Researcher: The target is a DUF1905 domain-containing protein from the Parcubacteria group, possibly a single domain of it: MKHFKVTGTIKVFQMEAAWFYIDVPLIKVPKTERRGWGSVPIMATVGKTTWRTSIFPMKKDYYFIPLKKSVRKKEDMFEGDIITISYSVAQ

The starting binder is a nanobody, numbered sequentially rather than by an antibody scheme: QVQLQESGGGLVQAGGSLRLSCAASGSILSNSIVGWYRQAPGKQRELVAVIAMLVTRYADSVKGRFTISRDNAKNTVYLQMDSLRPEDTAVYYCNALDVQYDDEEYWGQGTQVTVSS

Predicted complex (target, then binder):
Amino acid sequence: MKHFKVTGTIKVFQMEAAWFYIDVPLIKVPKTERRGWGSVPIMATVGKTTWRTSIFPMKKDYYFIPLKKSVRKKEDMFEGDIITISYSVAQ
Amino acid sequence: QVQLQESGGGLVQAGGSLRLSCAASGSILSNSIVGWYRQAPGKQRELVAVIAMLVTRYADSVKGRFTISRDNAKNTVYLQMDSLRPEDTAVYYCNALDVQYDDEEYWGQGTQVTVSS
């Protein structure tokens, strides 16, 4: 099982609801069969918290991992924080 | 608790247009990756279009003809379908995967689109 890491800044895309995420450069996207229109399901870990999510395409050659509220609360994470997420391809 | 409701389906001649709506209570759609799926009789359900934040992606069979969009103020996602073909005939389903709060996946009951030649 391959393990990956990305380090980056927590960003917010603000609409009526805020979307918290971290950018994933193409080289850090696992080379595997993609779900839907290019997402890669992963098991992600930050600090002591592991959760299931996906790497989603944002635009050509640029991807993101969404950071759900429960993970952000549990790990005390906010916009602008620099974090490292380790992950592996899920099922 | 949360329900998605599709509307806007119907019968249309080939070359025509329809606009589907997917509405939900609360802010679930604005927190979700939202997709439109379709299923013709005897066939597997297939993804048609998806929107995450403002990024959109489409099945090759509908590119240039269909447009997905989001109106967060109305908590509604649309699928504008132009240049419809008989092979677009299917039940269309709205799907929402909440990636910001609860990891729950929600489906609507579907709306029928029938394209006559």

What does the site look like?

Modeller: The target's strands present a largely hydrophobic surface of Phe13, Trp19, Tyr21, Phe56, Pro57, Met58, Phe64 and Pro66. Loops add Met15, Glu16, Ala17, Trp37 and Lys68, and a helix supplies Lys69 and Arg72. All structures and binding effects here are computed, not measured. Mutations are always in the binder, and each round starts from the best design so far, the parent.

Researcher: The first round makes Ser30→Ile in CDR1, with Val55→Ile and Tyr58→Gly in CDR2. Ser30's backbone hydrogen-bonds to target Trp19, Val55 rests on target Met58, and Tyr58 has no stable partner. Does binding strengthen or weaken?

Modeller: Neither; predicted binding stays about the same, so the parent stands. Ile30 keeps the bond and reaches target Glu16 and Ala17, while Ile55 still meets Met58. The added contact brings no net gain.

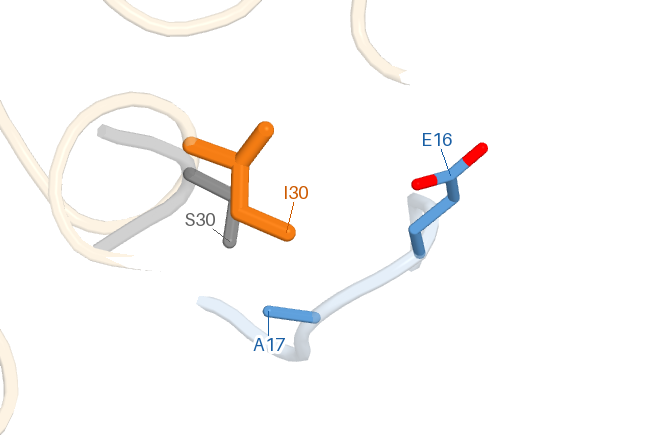
Ser30→Ile near target Glu16 and Ala17, with the old side chain gray, the new one orange and target residues blue. Only one of the repeated predictions is pictured each time, with dashes for its possible hydrogen bonds; only those that persist from model to model count as bonds in the text.

Researcher: Any benefit from Ala52→Val, Leu54→Arg and Val55→Ser in CDR2? Ala52 grazes target Trp19 and Phe64, Leu54 lies against Phe13 and Met15, and Val55 against Met58.

Modeller: Yes, a large predicted benefit, and this becomes the parent. Val52 packs against target Met58 and Phe64, Arg54 keeps Phe13, and Ser55 keeps Met58. Binder Met53 also gains Met58, and Leu97 gains Phe56. Valine may fill a hydrophobic gap that alanine leaves, though the three mutations share the credit.

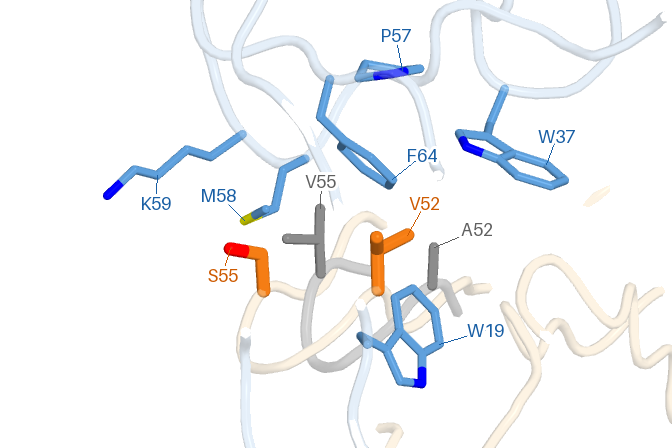
Ala52→Val and Val55→Ser with target Trp19, Trp37, Met58 and Phe64.

Researcher: Is binding preserved with Asn31→Tyr and Ile33→Tyr in CDR1, plus Arg57→Asp in CDR2? Asn31 brushes target Ala17 and Trp19, Ile33 contacts Trp19, Trp37 and Phe56, and Arg57 hydrogen-bonds to Trp37's backbone.

Modeller: No, predicted binding is sharply reduced. Tyr31 settles against Ala17 and Trp19, but Tyr33 retains only Phe56, and Asp57 touches Trp37 without the bond. Tyrosine may fit poorly among the rings, and aspartate may dislike such nonpolar surroundings.

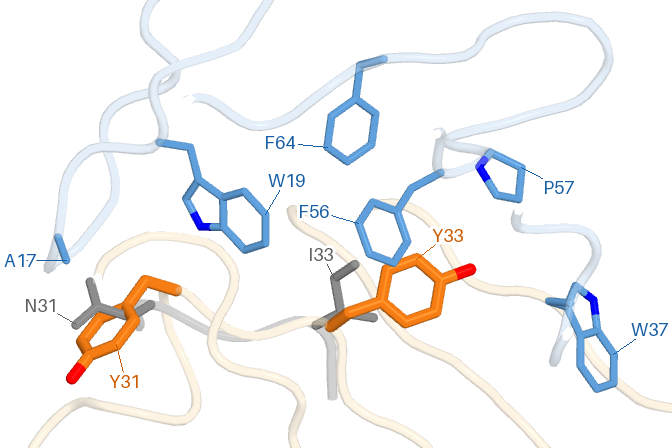
Ile33→Tyr and Asn31→Tyr with target Ala17, Trp19, Trp37 and Phe56.

Researcher: Is the interaction reinforced by Asn31→Asp and Met53→Tyr? Asn31 is peripheral, while Met53 nestles among target Phe13, Trp19, Tyr21, Met58 and Phe64.

Modeller: No, it is predicted to be badly undermined. Asp31 stays peripheral. Tyr53 picks up target Met15 but loses Tyr21 and Phe64, suggesting that a rigid ring cannot follow this pocket as flexible methionine does.

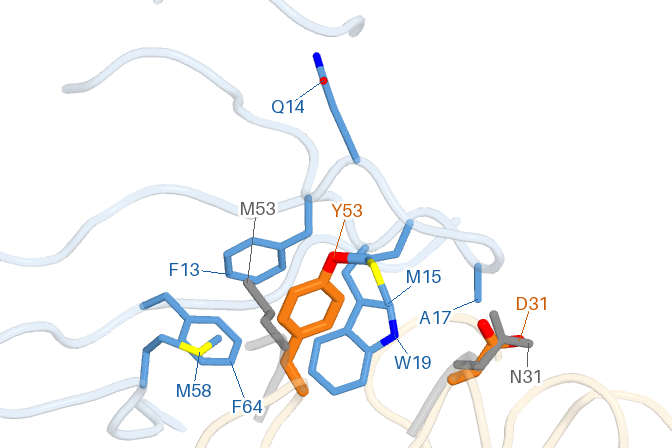
Met53→Tyr and Asn31→Asp with target Phe13, Met15, Trp19 and Phe64.

Researcher: Next come Val52→Tyr, Ser55→Leu and, in CDR3, Gln100→Tyr. Val52 touches target Met58 and Phe64, and Ser55 touches Met58. Gln100 lies on Trp19 and hydrogen-bonds to the backbones of Phe20 and Lys69. Stronger or weaker?

Modeller: Predicted to be much weaker, with no reliable binding arrangement from which to read contacts. All three side chains grow, so crowding is plausible.

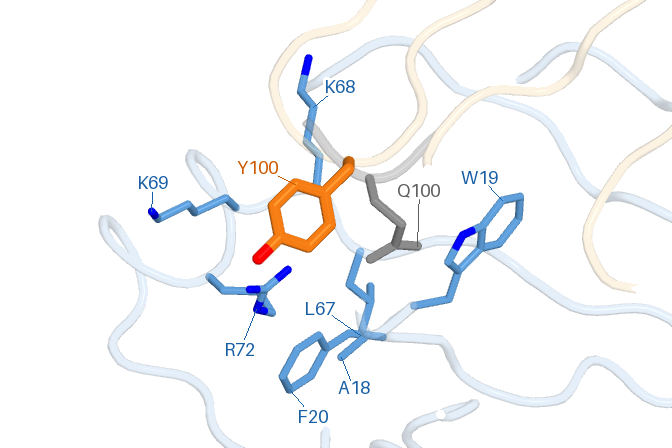
Gln100→Tyr with target Trp19, Phe20 and Lys69.

Researcher: Does anything come of Arg54→Leu and Glu104→Asp? Arg54 leans on target Phe13, and Glu104 in CDR3 has no lasting contact.

Modeller: No benefit; the pair is a predicted liability. Leu54 still touches Phe13, Asp104 stays free, and binder Val52 loses target Met58. These small shifts don't clearly explain the decline.

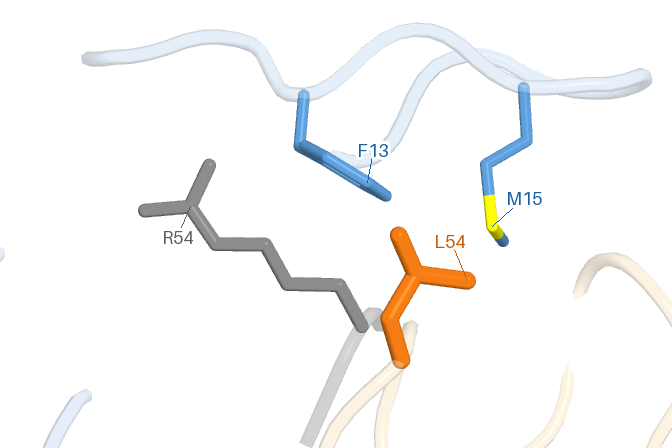
Arg54→Leu with target Phe13 and Met15.

Researcher: Does binding survive Asn31→Arg, at the edge of target Ala17 and Trp19, together with Arg54→Gly, beside Phe13?

Modeller: Yes, it is essentially preserved in the prediction, and the parent stays. Arg31 remains marginal, Gly54 loses Phe13, and binder Ser30 gains a hydrogen bond to Ala17's backbone. Either position 54's contact is dispensable or the changes offset each other.

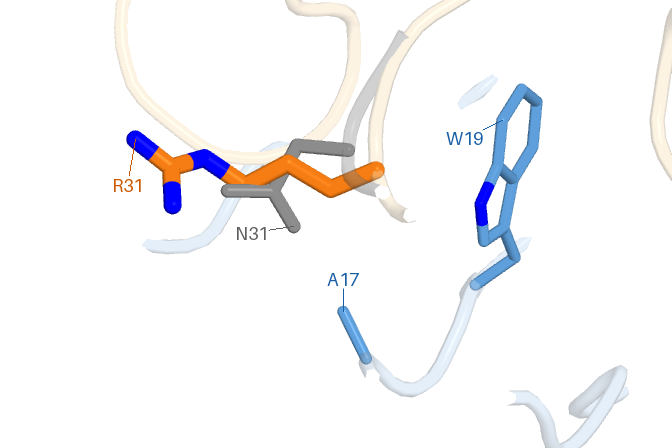
Asn31→Arg with target Ala17 and Trp19.

Researcher: Do Val52→Ile and Tyr101→His reinforce the interaction? Val52 sits against target Met58 and Phe64, and Tyr101 in CDR3 now only skims Lys69.

Modeller: No, the prediction has it undermined. His101 packs against Lys69, while Ile52 keeps Phe64 but trades Met58 for Trp37 and Pro57. Even one extra carbon may disturb the fit here, though histidine could also contribute.

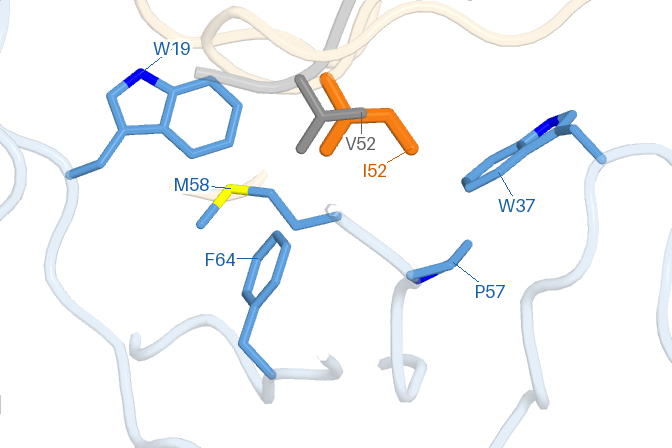
Val52→Ile with target Trp37, Pro57, Met58 and Phe64.

Researcher: Do Val52→Asp and Leu97→Gly strengthen or weaken binding? Val52 meets target Met58 and Phe64, and Leu97 in CDR3 meets Phe56.

Modeller: They are predicted to weaken it greatly, and no dependable complex emerges. Burying a charge among hydrophobic residues is probably costly, and glycine leaves no side chain to cover Phe56.

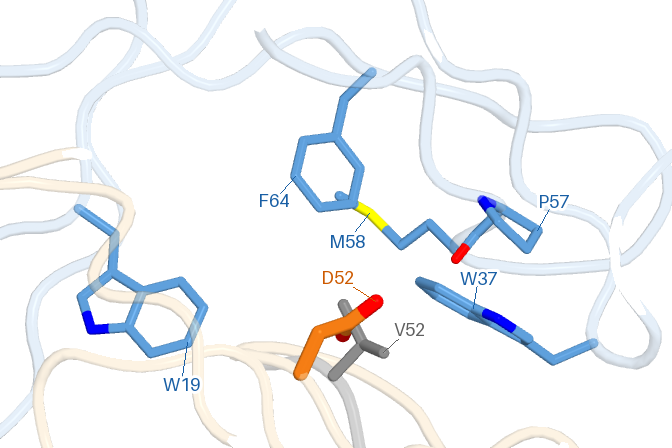
Val52→Asp with target Trp19, Met58 and Phe64.

Researcher: Any gain from Gln100→Leu and Asp103→Ile in CDR3? Gln100 engages target Trp19, Phe20 and Lys69, and Asp103 forms a salt bridge with Lys68.

Modeller: None; they are a predicted liability. Leu100 keeps Trp19 and the backbone bond with Lys69, but loses the bond to Phe20. Ile103 leaves the target, and binder Asp102 takes over the salt bridge. That makes glutamine's missing amide the likelier cause.

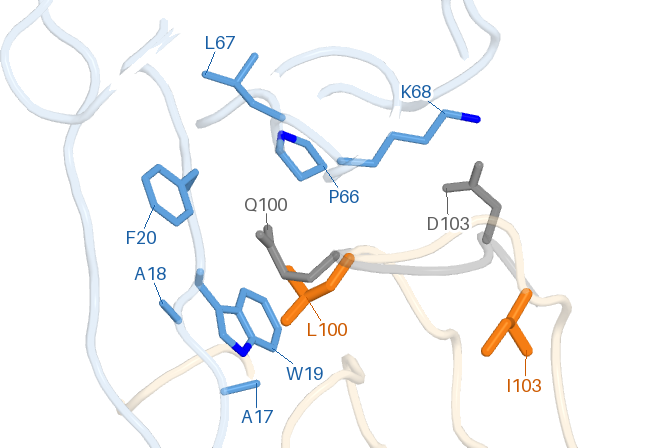
Gln100→Leu and Asp103→Ile with target Trp19, Phe20 and Lys68.

Researcher: Is binding preserved with Val52→Met, Leu97→Val and Asp103→Val? The old residues contact target Met58 and Phe64, Phe56, and Lys68, respectively.

Modeller: No, predicted binding drops steeply, and the binder finds no convincing position. Methionine may be too long at 52 and valine too short at 97, but their effects can't be separated from losing Asp103.

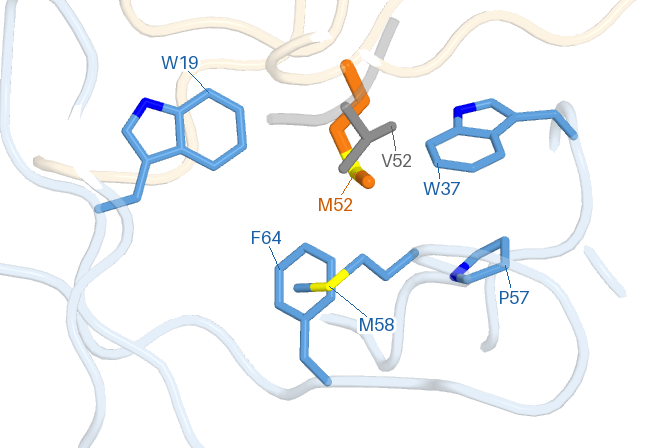
Val52→Met with target Trp37, Met58 and Phe64.

Researcher: Is the interaction reinforced by Arg57→Met and Tyr101→Glu? Arg57 hydrogen-bonds to target Trp37's backbone, and Tyr101 skims Lys69.

Modeller: Yes, it is predicted to be reinforced, and both carry into the new parent. Met57 gives up the bond and packs against target Trp37 and Pro57, nonpolar rings that plausibly suit it. Glu101 hardly touches Lys69, although its negative charge may help near the target's lysines.

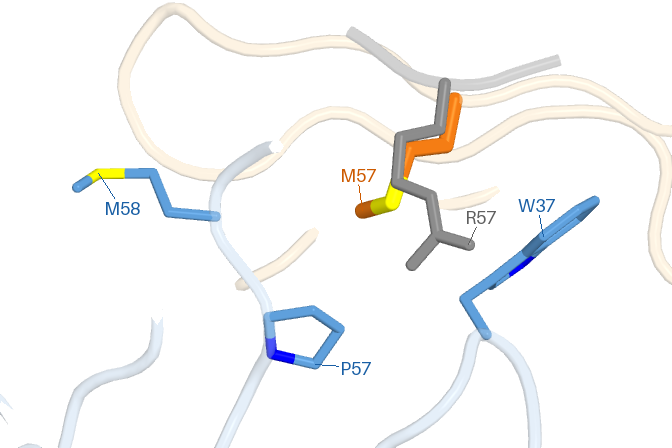
Arg57→Met with target Trp37, Pro57 and Met58.

Researcher: What about Val50→Ile and Tyr58→Lys in CDR2? Val50 touches target Trp37, and Tyr58 has no regular partner. Stronger or weaker?

Modeller: Neither; predicted binding is about level, and the parent is kept. Ile50 still touches Trp37 and Lys58 stays free, so both positions seem tolerant. A salt bridge appears between binder Glu101 and target Lys69, without an overall gain.

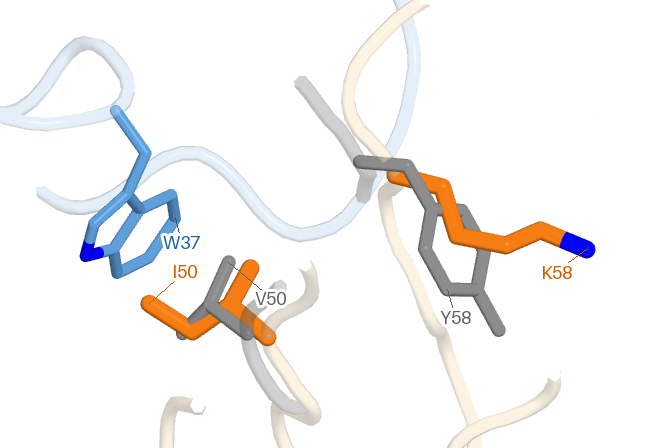
Val50→Ile and Tyr58→Lys with target Trp37.

Researcher: Any benefit from Ser30→Thr, Arg54→Pro and Ser55→Ala? Ser30's backbone bonds to target Trp19, and Arg54 touches Phe13. In this parent, Ser55 both touches Met58 and hydrogen-bonds to its backbone.

Modeller: No, they carry a predicted cost. Thr30 and Pro54 keep those contacts, but Ala55 loses its hydrogen bond, and binder Gln100 loses one to target Arg72. The missing hydroxyl may matter, as may proline's constraint on the loop.

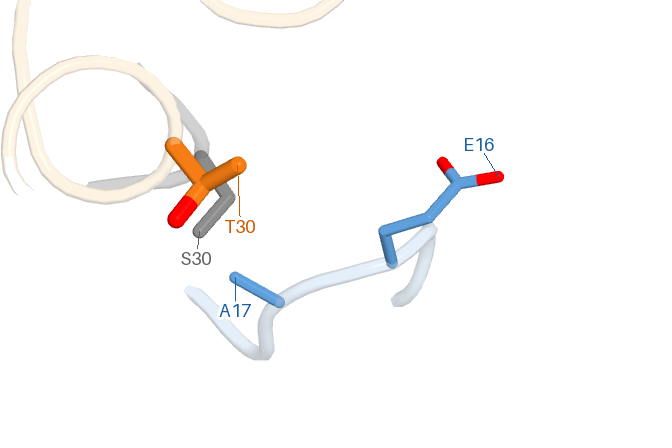
Ser30→Thr with target Glu16 and Ala17.

Researcher: Is binding preserved when Asn31→Arg is paired with Asp103→Gly? Asn31 brushes target Ala17 and Trp19, and Asp103 has its salt bridge with Lys68.

Modeller: Preserved and improved, by the prediction, so this becomes the parent. Arg31 still makes only glancing contact and Gly103 makes no stable one, so the contacts don't explain the gain. Glycine might let CDR3 relax, and the salt bridge appears dispensable.

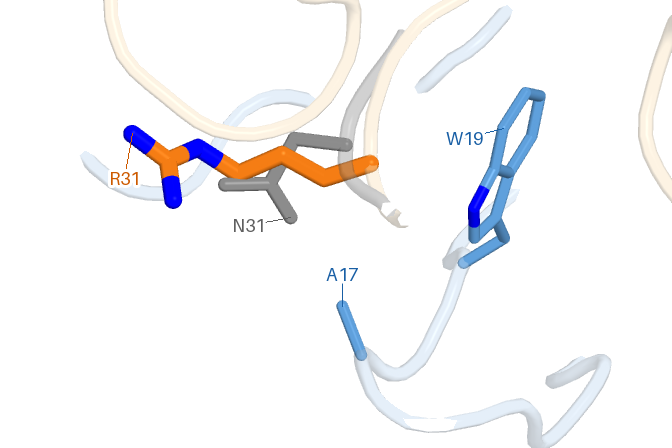
Asn31→Arg with target Ala17 and Trp19.

Researcher: Do Ser30→Asp, Arg31→Pro and Val99→Ile reinforce the interaction? Ser30 bonds to target Trp19, Arg31 grazes Ala17 and Trp19, and Val99 in CDR3 sits among Trp19, Phe56 and Pro66.

Modeller: No, it is predicted to be severely undermined, despite added contacts. Asp30 touches target Met15 and hydrogen-bonds to the backbones of Glu16 and Ala17, but brings its charge close to Glu16's. Pro31 rests on Ala17, and Ile99 adds Phe64. Repulsion, a stiffened loop or crowding could each outweigh those additions.

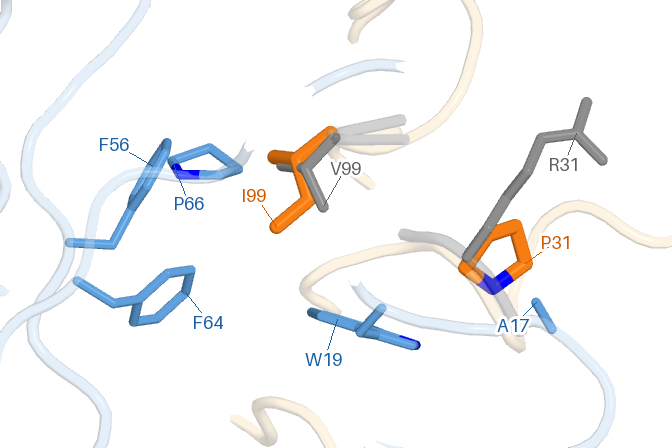
Val99→Ile and Arg31→Pro with target Ala17, Trp19, Phe56, Phe64 and Pro66.

Researcher: Do Arg31→Asn and Met53→Ile strengthen or weaken binding? Arg31 is marginal, and Met53 contacts target Phe13, Trp19, Tyr21, Met58 and Phe64.

Modeller: They are predicted to weaken it. Asn31 is equally marginal. Ile53 gains target Met15 but loses Tyr21 and Phe64, just as tyrosine does, which suggests that methionine's long, unbranched chain is what reaches them.

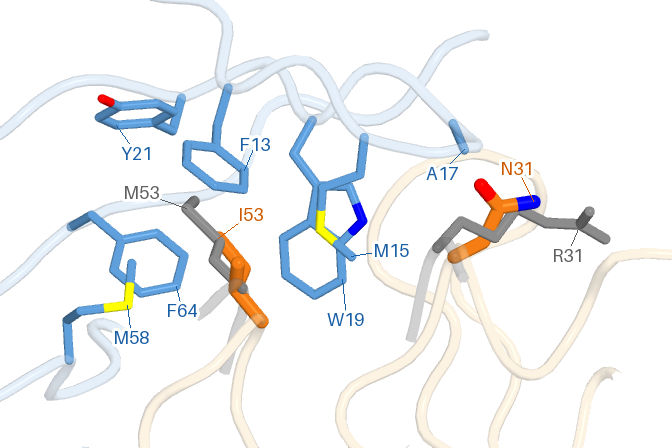
Met53→Ile and Arg31→Asn with target Phe13, Met15, Trp19, Tyr21 and Phe64.

Researcher: Any benefit from Ser32→Gln and Ile33→Leu in CDR1? Ser32 lightly touches target Trp19, and Ile33 contacts Trp19, Trp37 and Phe56.

Modeller: None; they are a major predicted liability, leaving no trustworthy bound structure. Isoleucine's particular branching may be needed among these rings, or glutamine may crowd Trp19.

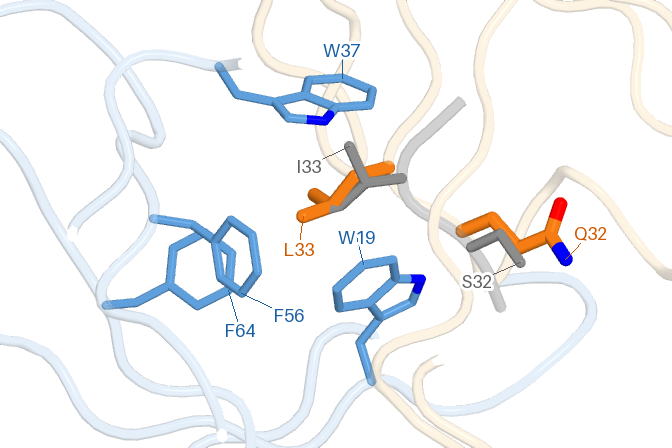
Ile33→Leu and Ser32→Gln with target Trp19, Trp37 and Phe56.

Researcher: Which design is best overall?

Modeller: The one carrying Asn31→Arg, Ala52→Val, Leu54→Arg, Val55→Ser, Arg57→Met, Tyr101→Glu and Asp103→Gly. It is predicted to bind far better than the start, with a confidently modelled interface.

Its sequence is: QVQLQESGGGLVQAGGSLRLSCAASGSILSRSIVGWYRQAPGKQRELVAVIVMRSTMYADSVKGRFTISRDNAKNTVYLQMDSLRPEDTAVYYCNALDVQEDGEEYWGQGTQVTVSS

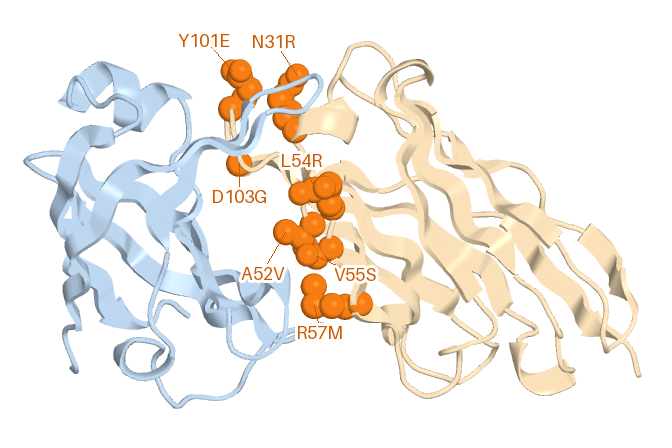
The final complex, with the target pale blue, the binder pale orange and side chains that differ from the start as orange spheres.

Researcher: So what does this target want from a binder?

Modeller: The predictions favor closely fitted aliphatic side chains against its aromatic surface, bearing in mind that every round changes several residues at once. They favor compact Val52 against target Phe64, flexible Met53 reaching Tyr21 and Phe64, and Met57 across Trp37 and Pro57. Binder Ile33, Leu97 and Val99 cover target Phe56, with Ile33 and Val99 also meeting Trp19.

Polar anchors complete the interface: binder Ser30's backbone bonds to target Trp19, and Gln100 bonds to Phe20, Lys69 and Arg72. Small, polar serine suits position 55. Arg31, Glu101 and Gly103 belong to favored combinations without making firm contacts, while positions 50 and 58 appear forgiving.

The predictions argue against anything larger than valine or charged at 52, replacing Ile33, Met53 or Gln100, shortening Leu97, and placing an acid beside target Glu16. Here, fit appears to matter more than simply adding contacts.